A binder for this site on bacterial fluoroacetyl-CoA thioesterase had to satisfy the backbone hydrogen-bonding groups of an exposed strand edge while covering a neighbouring surface where hydrophobic and charged side chains lay close together. All structures and binding effects here were predictions from evaluating modelled interfaces, not measurements.

Target sequence: MELKAGMTAKAELLVDKTCTADVWGSGNLEVLSTPRLIALMEQAATEVLKGRLEEGMTSVGTSIKMSHTAATPIGLTVWAEAKLLSFSGRTFEFYIKAFDEAGSIGEAEHTRAAVKIERFMEKVLAKRK

Starting minibinder, 64 residues: SKEVELRFDENGPLDFSELLRLMLAYARSGKSFEEVIKELFPGYDVEAVEKDYNRFRSAFKNAF

Each round mutated the current lead, the best design up to that point. Residues belong to the binder unless assigned to the target.

Round 1 combined p.Phe8His, p.Ala27Phe, p.Tyr44Trp and p.Phe64His. Phe8 had rested on target Thr62, Ala27 on target Trp24 and Tyr44 on target Arg128, while the terminal Phe64 sat among target Val31, His68, Ala70 and Ala71. The predicted effect was strongly negative. No reliable complex emerged, and the loss could not be traced to any one mutation.

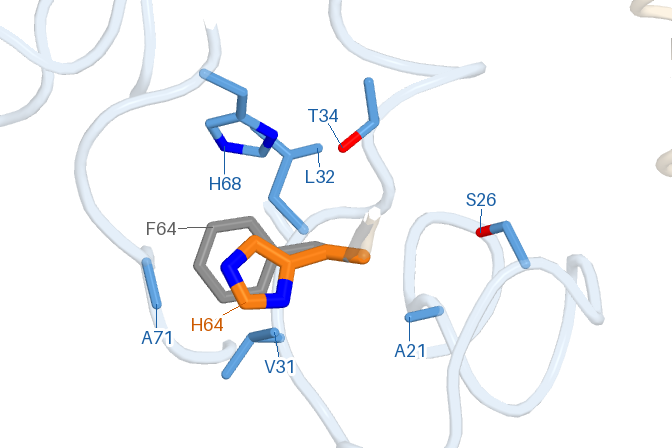
The p.Phe64His site, with the old side chain gray, the new one orange and target residues, including Val31, His68 and Ala71, blue. These views use one predicted model apiece and draw its polar contacts as dashes; the text counts only contacts that most of the models share.

Round 2 tried p.Ser1Gly, p.Glu3Val, p.Pro13Ala and p.Phe64Tyr. Ser1 had grazed the target, Glu3 lay against target Ser67, the Pro13 backbone hydrogen-bonded to target Lys127, and Phe64 occupied its pocket. The predicted effect was neutral, so the starting design stayed. Tyr64 reproduced the phenylalanine contacts, while Val3 and Ala13 made only glancing ones, suggesting some latitude at those positions.

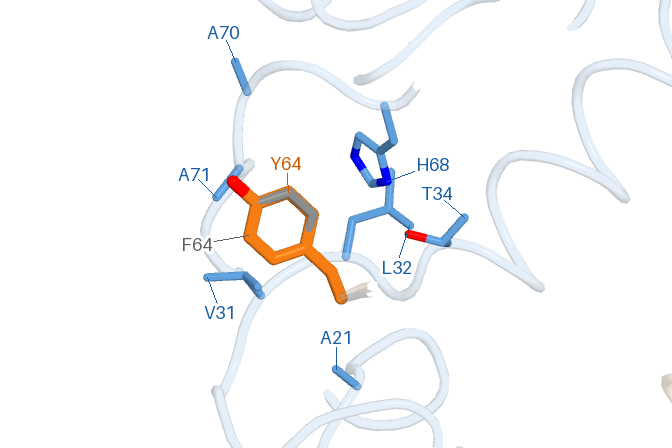
The p.Phe64Tyr site beside target Val31, Thr34 and His68.

In round 3, p.Phe16Arg replaced a first-helix ring that had lain over target Glu42, Gly61, Thr62 and Ser63. It had a large negative predicted effect. The binder could not be placed with confidence. Despite the nearby acid, a flexible cation was probably a poor substitute for a flat ring against the target strand.

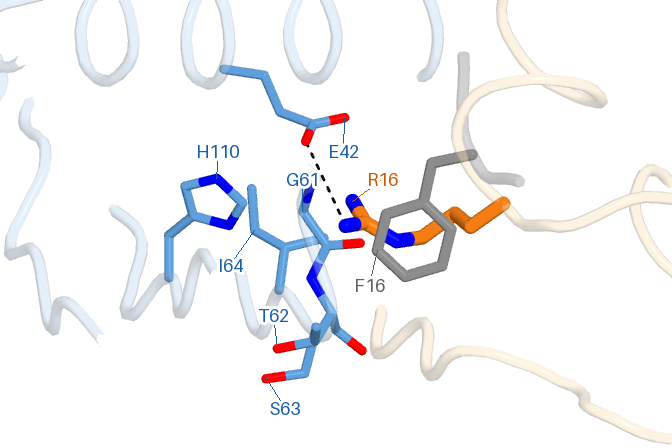
The p.Phe16Arg site with target Glu42, Gly61, Thr62 and Ser63.

Round 4 brought p.Glu3Arg, p.Arg7Glu, p.Leu24Tyr and p.Phe64Ile. Glu3 had touched target Ser67, Arg7 skimmed target Thr62 and Ser63, Leu24 met target Trp24, and Phe64 filled its pocket. Together they were predicted to be neutral and were not kept. Tyr24 additionally reached target Thr18. Ile64 lost target Val31 and Ala70 but retained its backbone hydrogen bonds, so an aliphatic residue seemed tolerable there, at least in this combination.

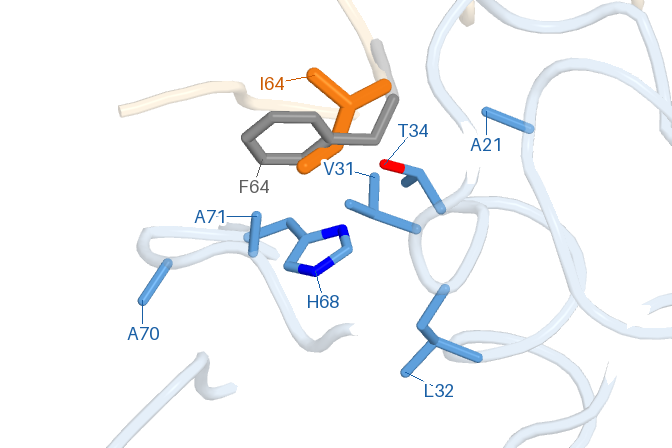
The p.Phe64Ile site among target Val31, His68, Ala70 and Ala71.

Round 5 made p.Ala63Ser, at a loop residue resting on target Thr34. The predicted effect was negligible, and alanine stayed. Serine made the same contact, its hydroxyl apparently adding little.

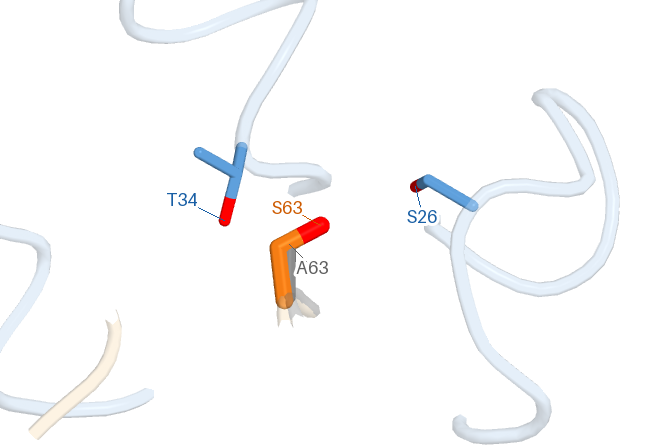
The p.Ala63Ser site near target Ser26 and Thr34.

Round 6 joined p.Ser1Gly and p.Phe64Tyr, at the chain ends, with p.Met23Leu. Met23 had extended from the first helix to target Trp24, Ser26 and Pro35. The prediction was sharply negative, with no dependable binding arrangement. Because the other two mutations had been tolerated in round 2, suspicion fell on Leu23, whose branched side chain may have fitted less well than flexible methionine.

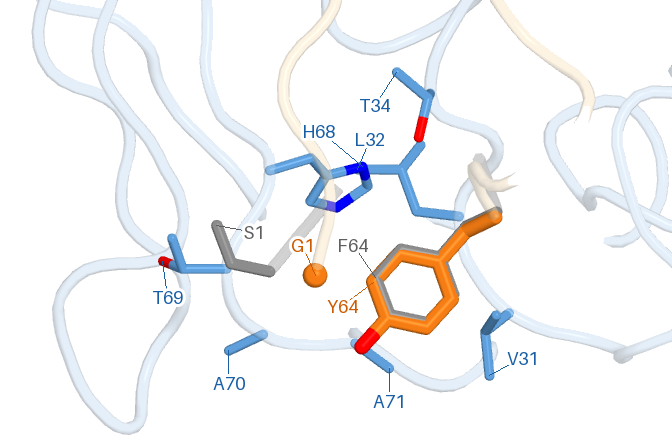
The p.Phe64Tyr and p.Ser1Gly sites with target His68, Thr69 and Ala71.

Round 7 grouped p.Met23Leu, p.Phe60Leu, p.Ala63Tyr and p.Phe64Thr. Phe60, in the third helix, had covered target Thr34, Pro35 and Ile38; Met23 shared that proline, and Ala63 and Phe64 shared the threonine. A strongly negative effect was predicted. Without a trustworthy complex, disrupted packing around this target helix was only a plausible explanation.

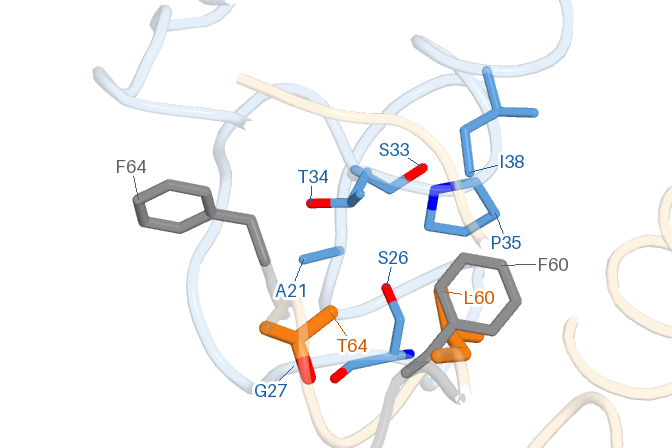
The p.Phe64Thr and p.Phe60Leu sites, overlaid on the earlier pose, near target Thr34, Pro35 and Ile38.

Round 8 introduced p.Ser1Gly, p.Phe8Pro, p.Phe16Tyr and p.Leu24Glu. Ser1 had been peripheral, Phe8 paired its backbone with target Thr62, Phe16 lay beside target Glu42, and Leu24 touched target Trp24. The predicted effect was positive, and this became the current lead. Tyr16 preserved the ring's contacts, reached target Ile64 and hydrogen-bonded to target Glu42. Pro8, which has no amide hydrogen, lost the backbone pairing but stayed against the threonine, and Glu24 still met the tryptophan. Elsewhere, Leu6 gained target Ile38 and Phe60 gained target Ser26, while Glu3, Gly12 and Leu20 gave up contacts. The tyrosine hydroxyl may have helped, but it was not tested alone.

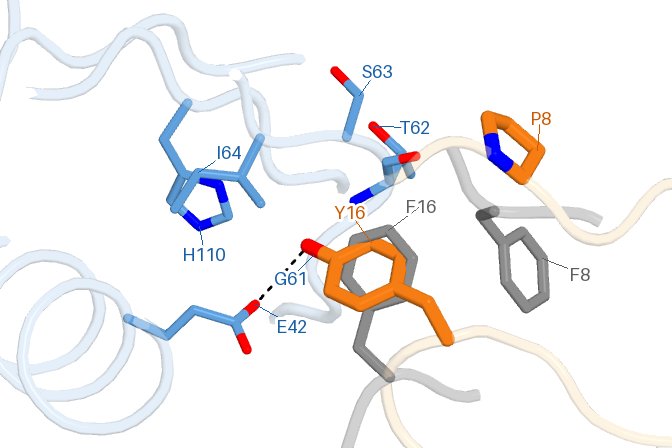
The p.Phe16Tyr and p.Phe8Pro sites with target Glu42, Thr62 and Ile64.

Round 9 tested p.Phe64Tyr by itself, in the pocket lined by target Val31, His68, Ala70 and Ala71. The predicted effect was neutral, and phenylalanine remained. The contacts were unchanged, suggesting room for a hydroxyl but no useful partner for it.

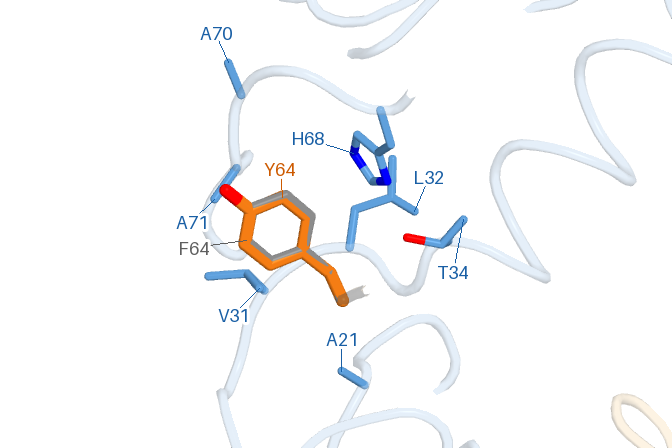
The p.Phe64Tyr site against target Val31, His68 and Ala70.

In round 10, p.Phe60Arg replaced the ring covering target Ser26, Thr34, Pro35 and Ile38. The predicted effect was negative and large. No credible complex was obtained, probably because this mostly nonpolar patch could not compensate for burying a charge.

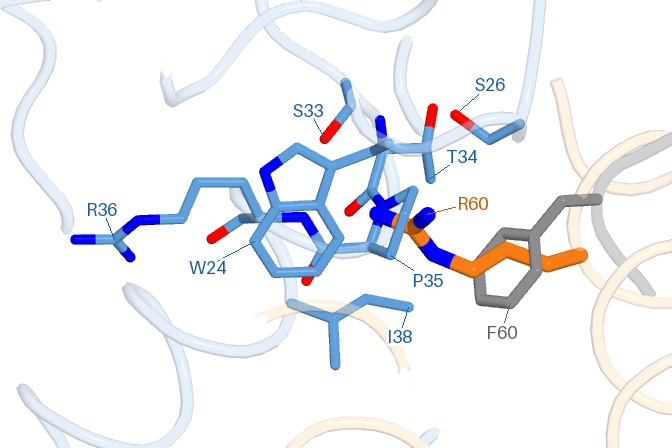
The p.Phe60Arg site, overlaid on the earlier pose, with target Thr34, Pro35 and Ile38.

Round 11 combined p.Leu6Met, p.Gly43Asp and p.Phe64Arg. The strand residue Leu6 had touched target Ile38 and Ile64, Gly43 formed a backbone hydrogen bond with target Lys129, and Phe64 sat in its pocket. The set had a strongly negative predicted effect and left the binder's position uncertain. A charge in the pocket or the loss of glycine's flexibility could have contributed.

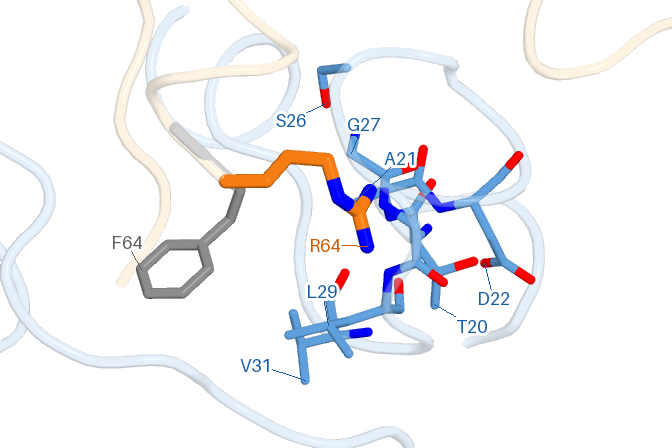
The p.Phe64Arg site, overlaid on the earlier pose, near target Ala21, Ser26 and Val31.

Round 12 made p.Ser17Glu in the first helix, where serine had only brushed target Glu42 and Gly61. A positive effect was predicted, and the mutation entered the current lead. Glu17 formed a salt bridge with target Arg112, hydrogen-bonded to the backbone of target Gly61 and lay against target Val60 and Glu42. The longer side chain's new interactions apparently outweighed repulsion from that neighbouring acid.

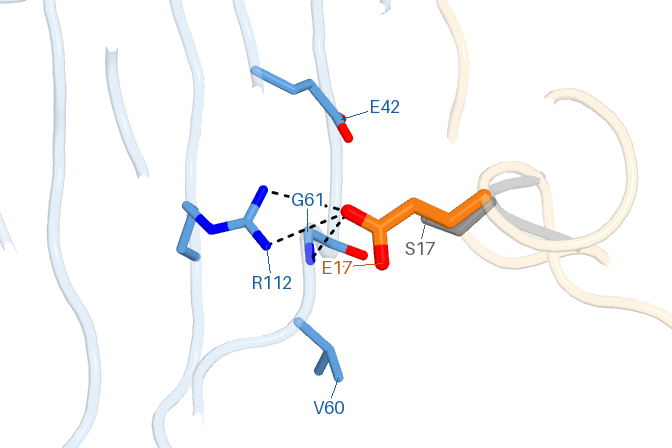
The p.Ser17Glu site with target Glu42, Val60, Gly61 and Arg112.

Round 13 tried p.Glu3Val, p.Arg28Thr and p.Tyr44Phe. Glu3 and Arg28 had made only marginal contact, whereas the loop residue Tyr44 leaned on target Lys127 and Arg128 and hydrogen-bonded to the backbone of target Val124. The predicted effect was positive, and all three were carried forward. Phe44 exchanged that hydrogen bond for packing against the valine, Val3 met target Lys65, and Thr28 remained peripheral. Pro42 lost its packing against target Arg128. Better nonpolar contact was a possible reason, though the contributions could not be separated.

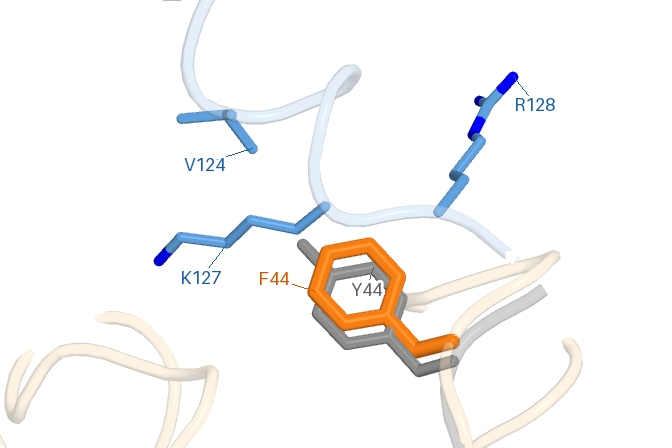
The p.Tyr44Phe site beside target Val124, Lys127 and Arg128.

Round 14 comprised p.Glu5Gln, p.Tyr16Lys and p.Phe44Glu. Glu5 had lain along target Lys65, Tyr16 bonded to target Glu42, and Phe44 covered target Val124, Lys127 and Arg128. The prediction was heavily negative, and no reliable arrangement was found. Replacing both interface rings with charged chains seemed a likelier cause than the conservative glutamine.

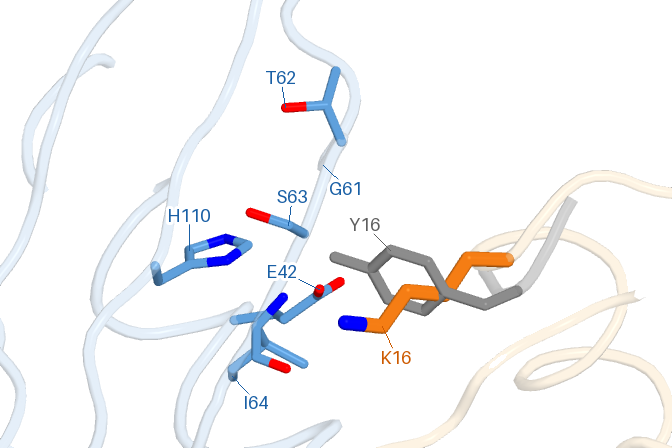
The p.Tyr16Lys site, overlaid on the earlier pose, with target Glu42, Thr62 and Ile64.

Round 15 brought p.Glu5Gly, p.Arg7Phe, p.Ala27Gly and p.Phe64Met. Glu5 had touched target Lys65, Arg7 skirted the target strand, Ala27 met target Val23 and Trp24, and Phe64 held its pocket. A large negative effect was predicted. The complex was too uncertain to interpret, although glycines may have loosened the binder's strand and helix.

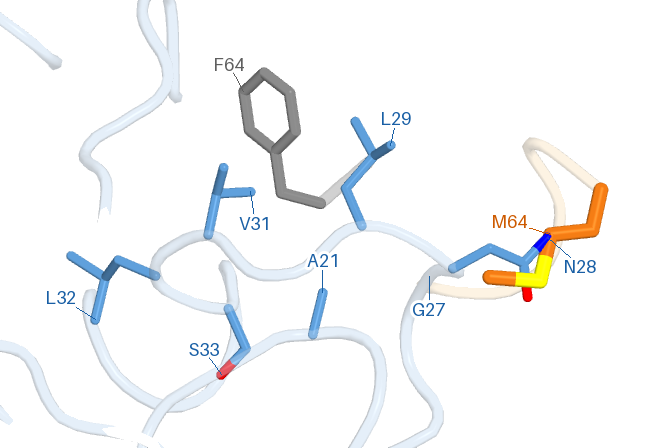
The p.Phe64Met site, overlaid on the earlier pose, near target Ala21, Val31 and Leu32.

Round 16 tested p.Ala27Leu, where the alanine methyl had faced target Val23 and Trp24. The predicted effect was strongly negative. Leu27 still touched the tryptophan but lost the valine, suggesting that the helix approached too closely here to accommodate extra bulk.

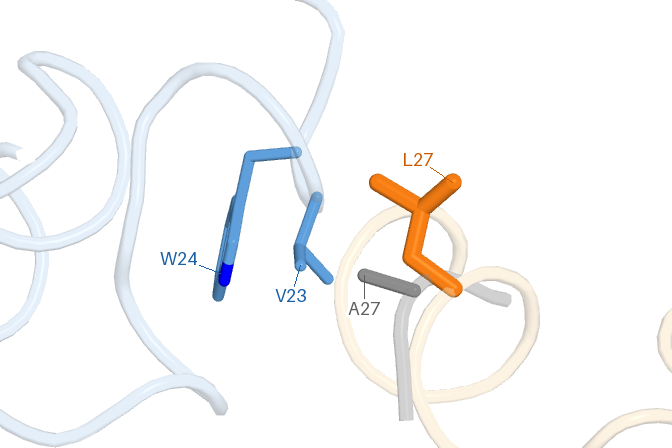
The p.Ala27Leu site against target Val23 and Trp24.

Round 17 combined p.Pro13Glu, p.Met23Trp and p.Phe64Ser. The Pro13 backbone had bonded to target Lys127, Met23 lay against target Trp24 and Pro35, and Phe64 filled its pocket. The prediction came out steeply negative, with no convincing placement. Crowding at position 23 and an emptied pocket were both possible causes.

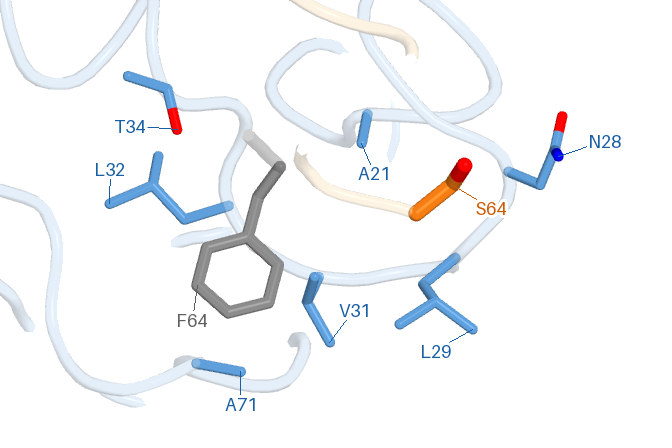
The p.Phe64Ser site, overlaid on the earlier pose, with target Val31, Thr34 and Ala71.

Round 18 introduced p.Glu5Lys, p.Glu17Trp, p.Met23Leu and p.Arg57Leu. The old residues had engaged, respectively, target Lys65, Arg112, Trp24 and the Gly25 backbone. The predicted effect was again strongly negative, and the complex was unresolved. Side chains making polar interactions had been removed, and Leu23 was already suspect, so the cause remained open.

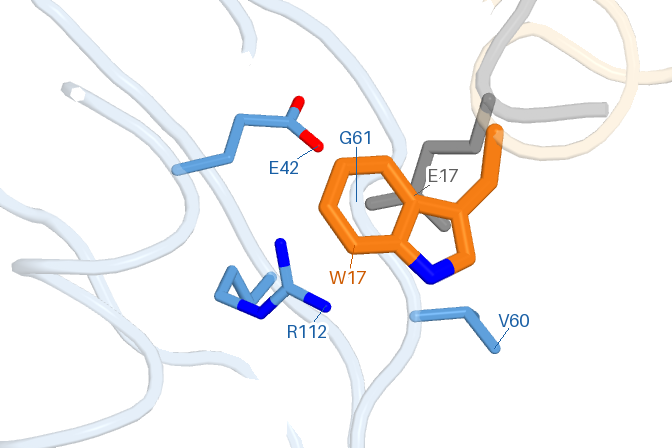
The p.Glu17Trp site, overlaid on the earlier pose, near target Glu42, Val60 and Arg112.

Round 19 tried p.Lys2Asn, p.Glu17Phe and p.Ala27Trp. Lys2 had paired its backbone with target His68, Glu17 bridged to target Arg112, and Ala27 faced target Val23 and Trp24. Their predicted effect was negative by a wide margin. Asn2 kept the pairing, Phe17 touched target Val60 and Phe120 but lost the salt bridge, and Trp27 added contact with target Gly25 and a hydrogen bond to the target Trp24 backbone. These gains probably could not offset the lost charge pair or the bulk at position 27.

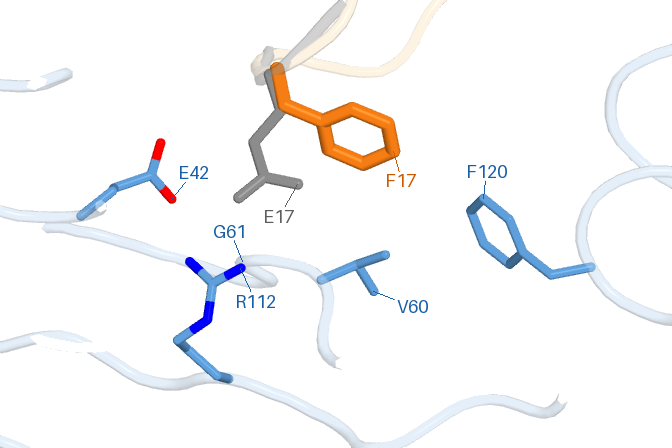
The p.Glu17Phe site with target Val60, Arg112 and Phe120.

The best design overall was the lead from round 13, carrying p.Ser1Gly, p.Glu3Val, p.Phe8Pro, p.Phe16Tyr, p.Ser17Glu, p.Leu24Glu, p.Arg28Thr and p.Tyr44Phe. Relative to the start, their predicted effect was strongly positive, and the interface was modelled with confidence.

Final sequence: GKVVELRPDENGPLDYEELLRLMEAYATSGKSFEEVIKELFPGFDVEAVEKDYNRFRSAFKNAF

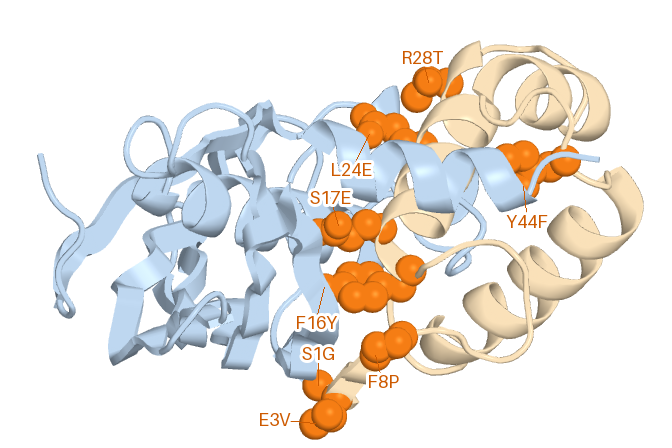
The whole final complex, with the target pale blue, the binder pale orange and side chains differing from the start as orange spheres.

The predictions favored a binder whose residues 2, 4 and 6 paired their backbones with target His68, Met66 and Ile64, supported by well-fitted side chains. These were a ring at 16, with tyrosine able to bond to target Glu42; glutamate at 17, reaching target Arg112; methionine at 23 and a small alanine at 27 around target Trp24; and phenylalanine at 60 over target Pro35 and Ile38. An aromatic residue at 44 and a sizeable hydrophobic one at 64 completed the interface, although the preferences at 23, 44 and 64 rested largely on combined mutations. Positions 1 and 3 appeared permissive. The predictions disfavored arginine in place of the rings at 16 and 60, added bulk at 27 and, less certainly, replacing Met23 or giving up the Glu17 salt bridge.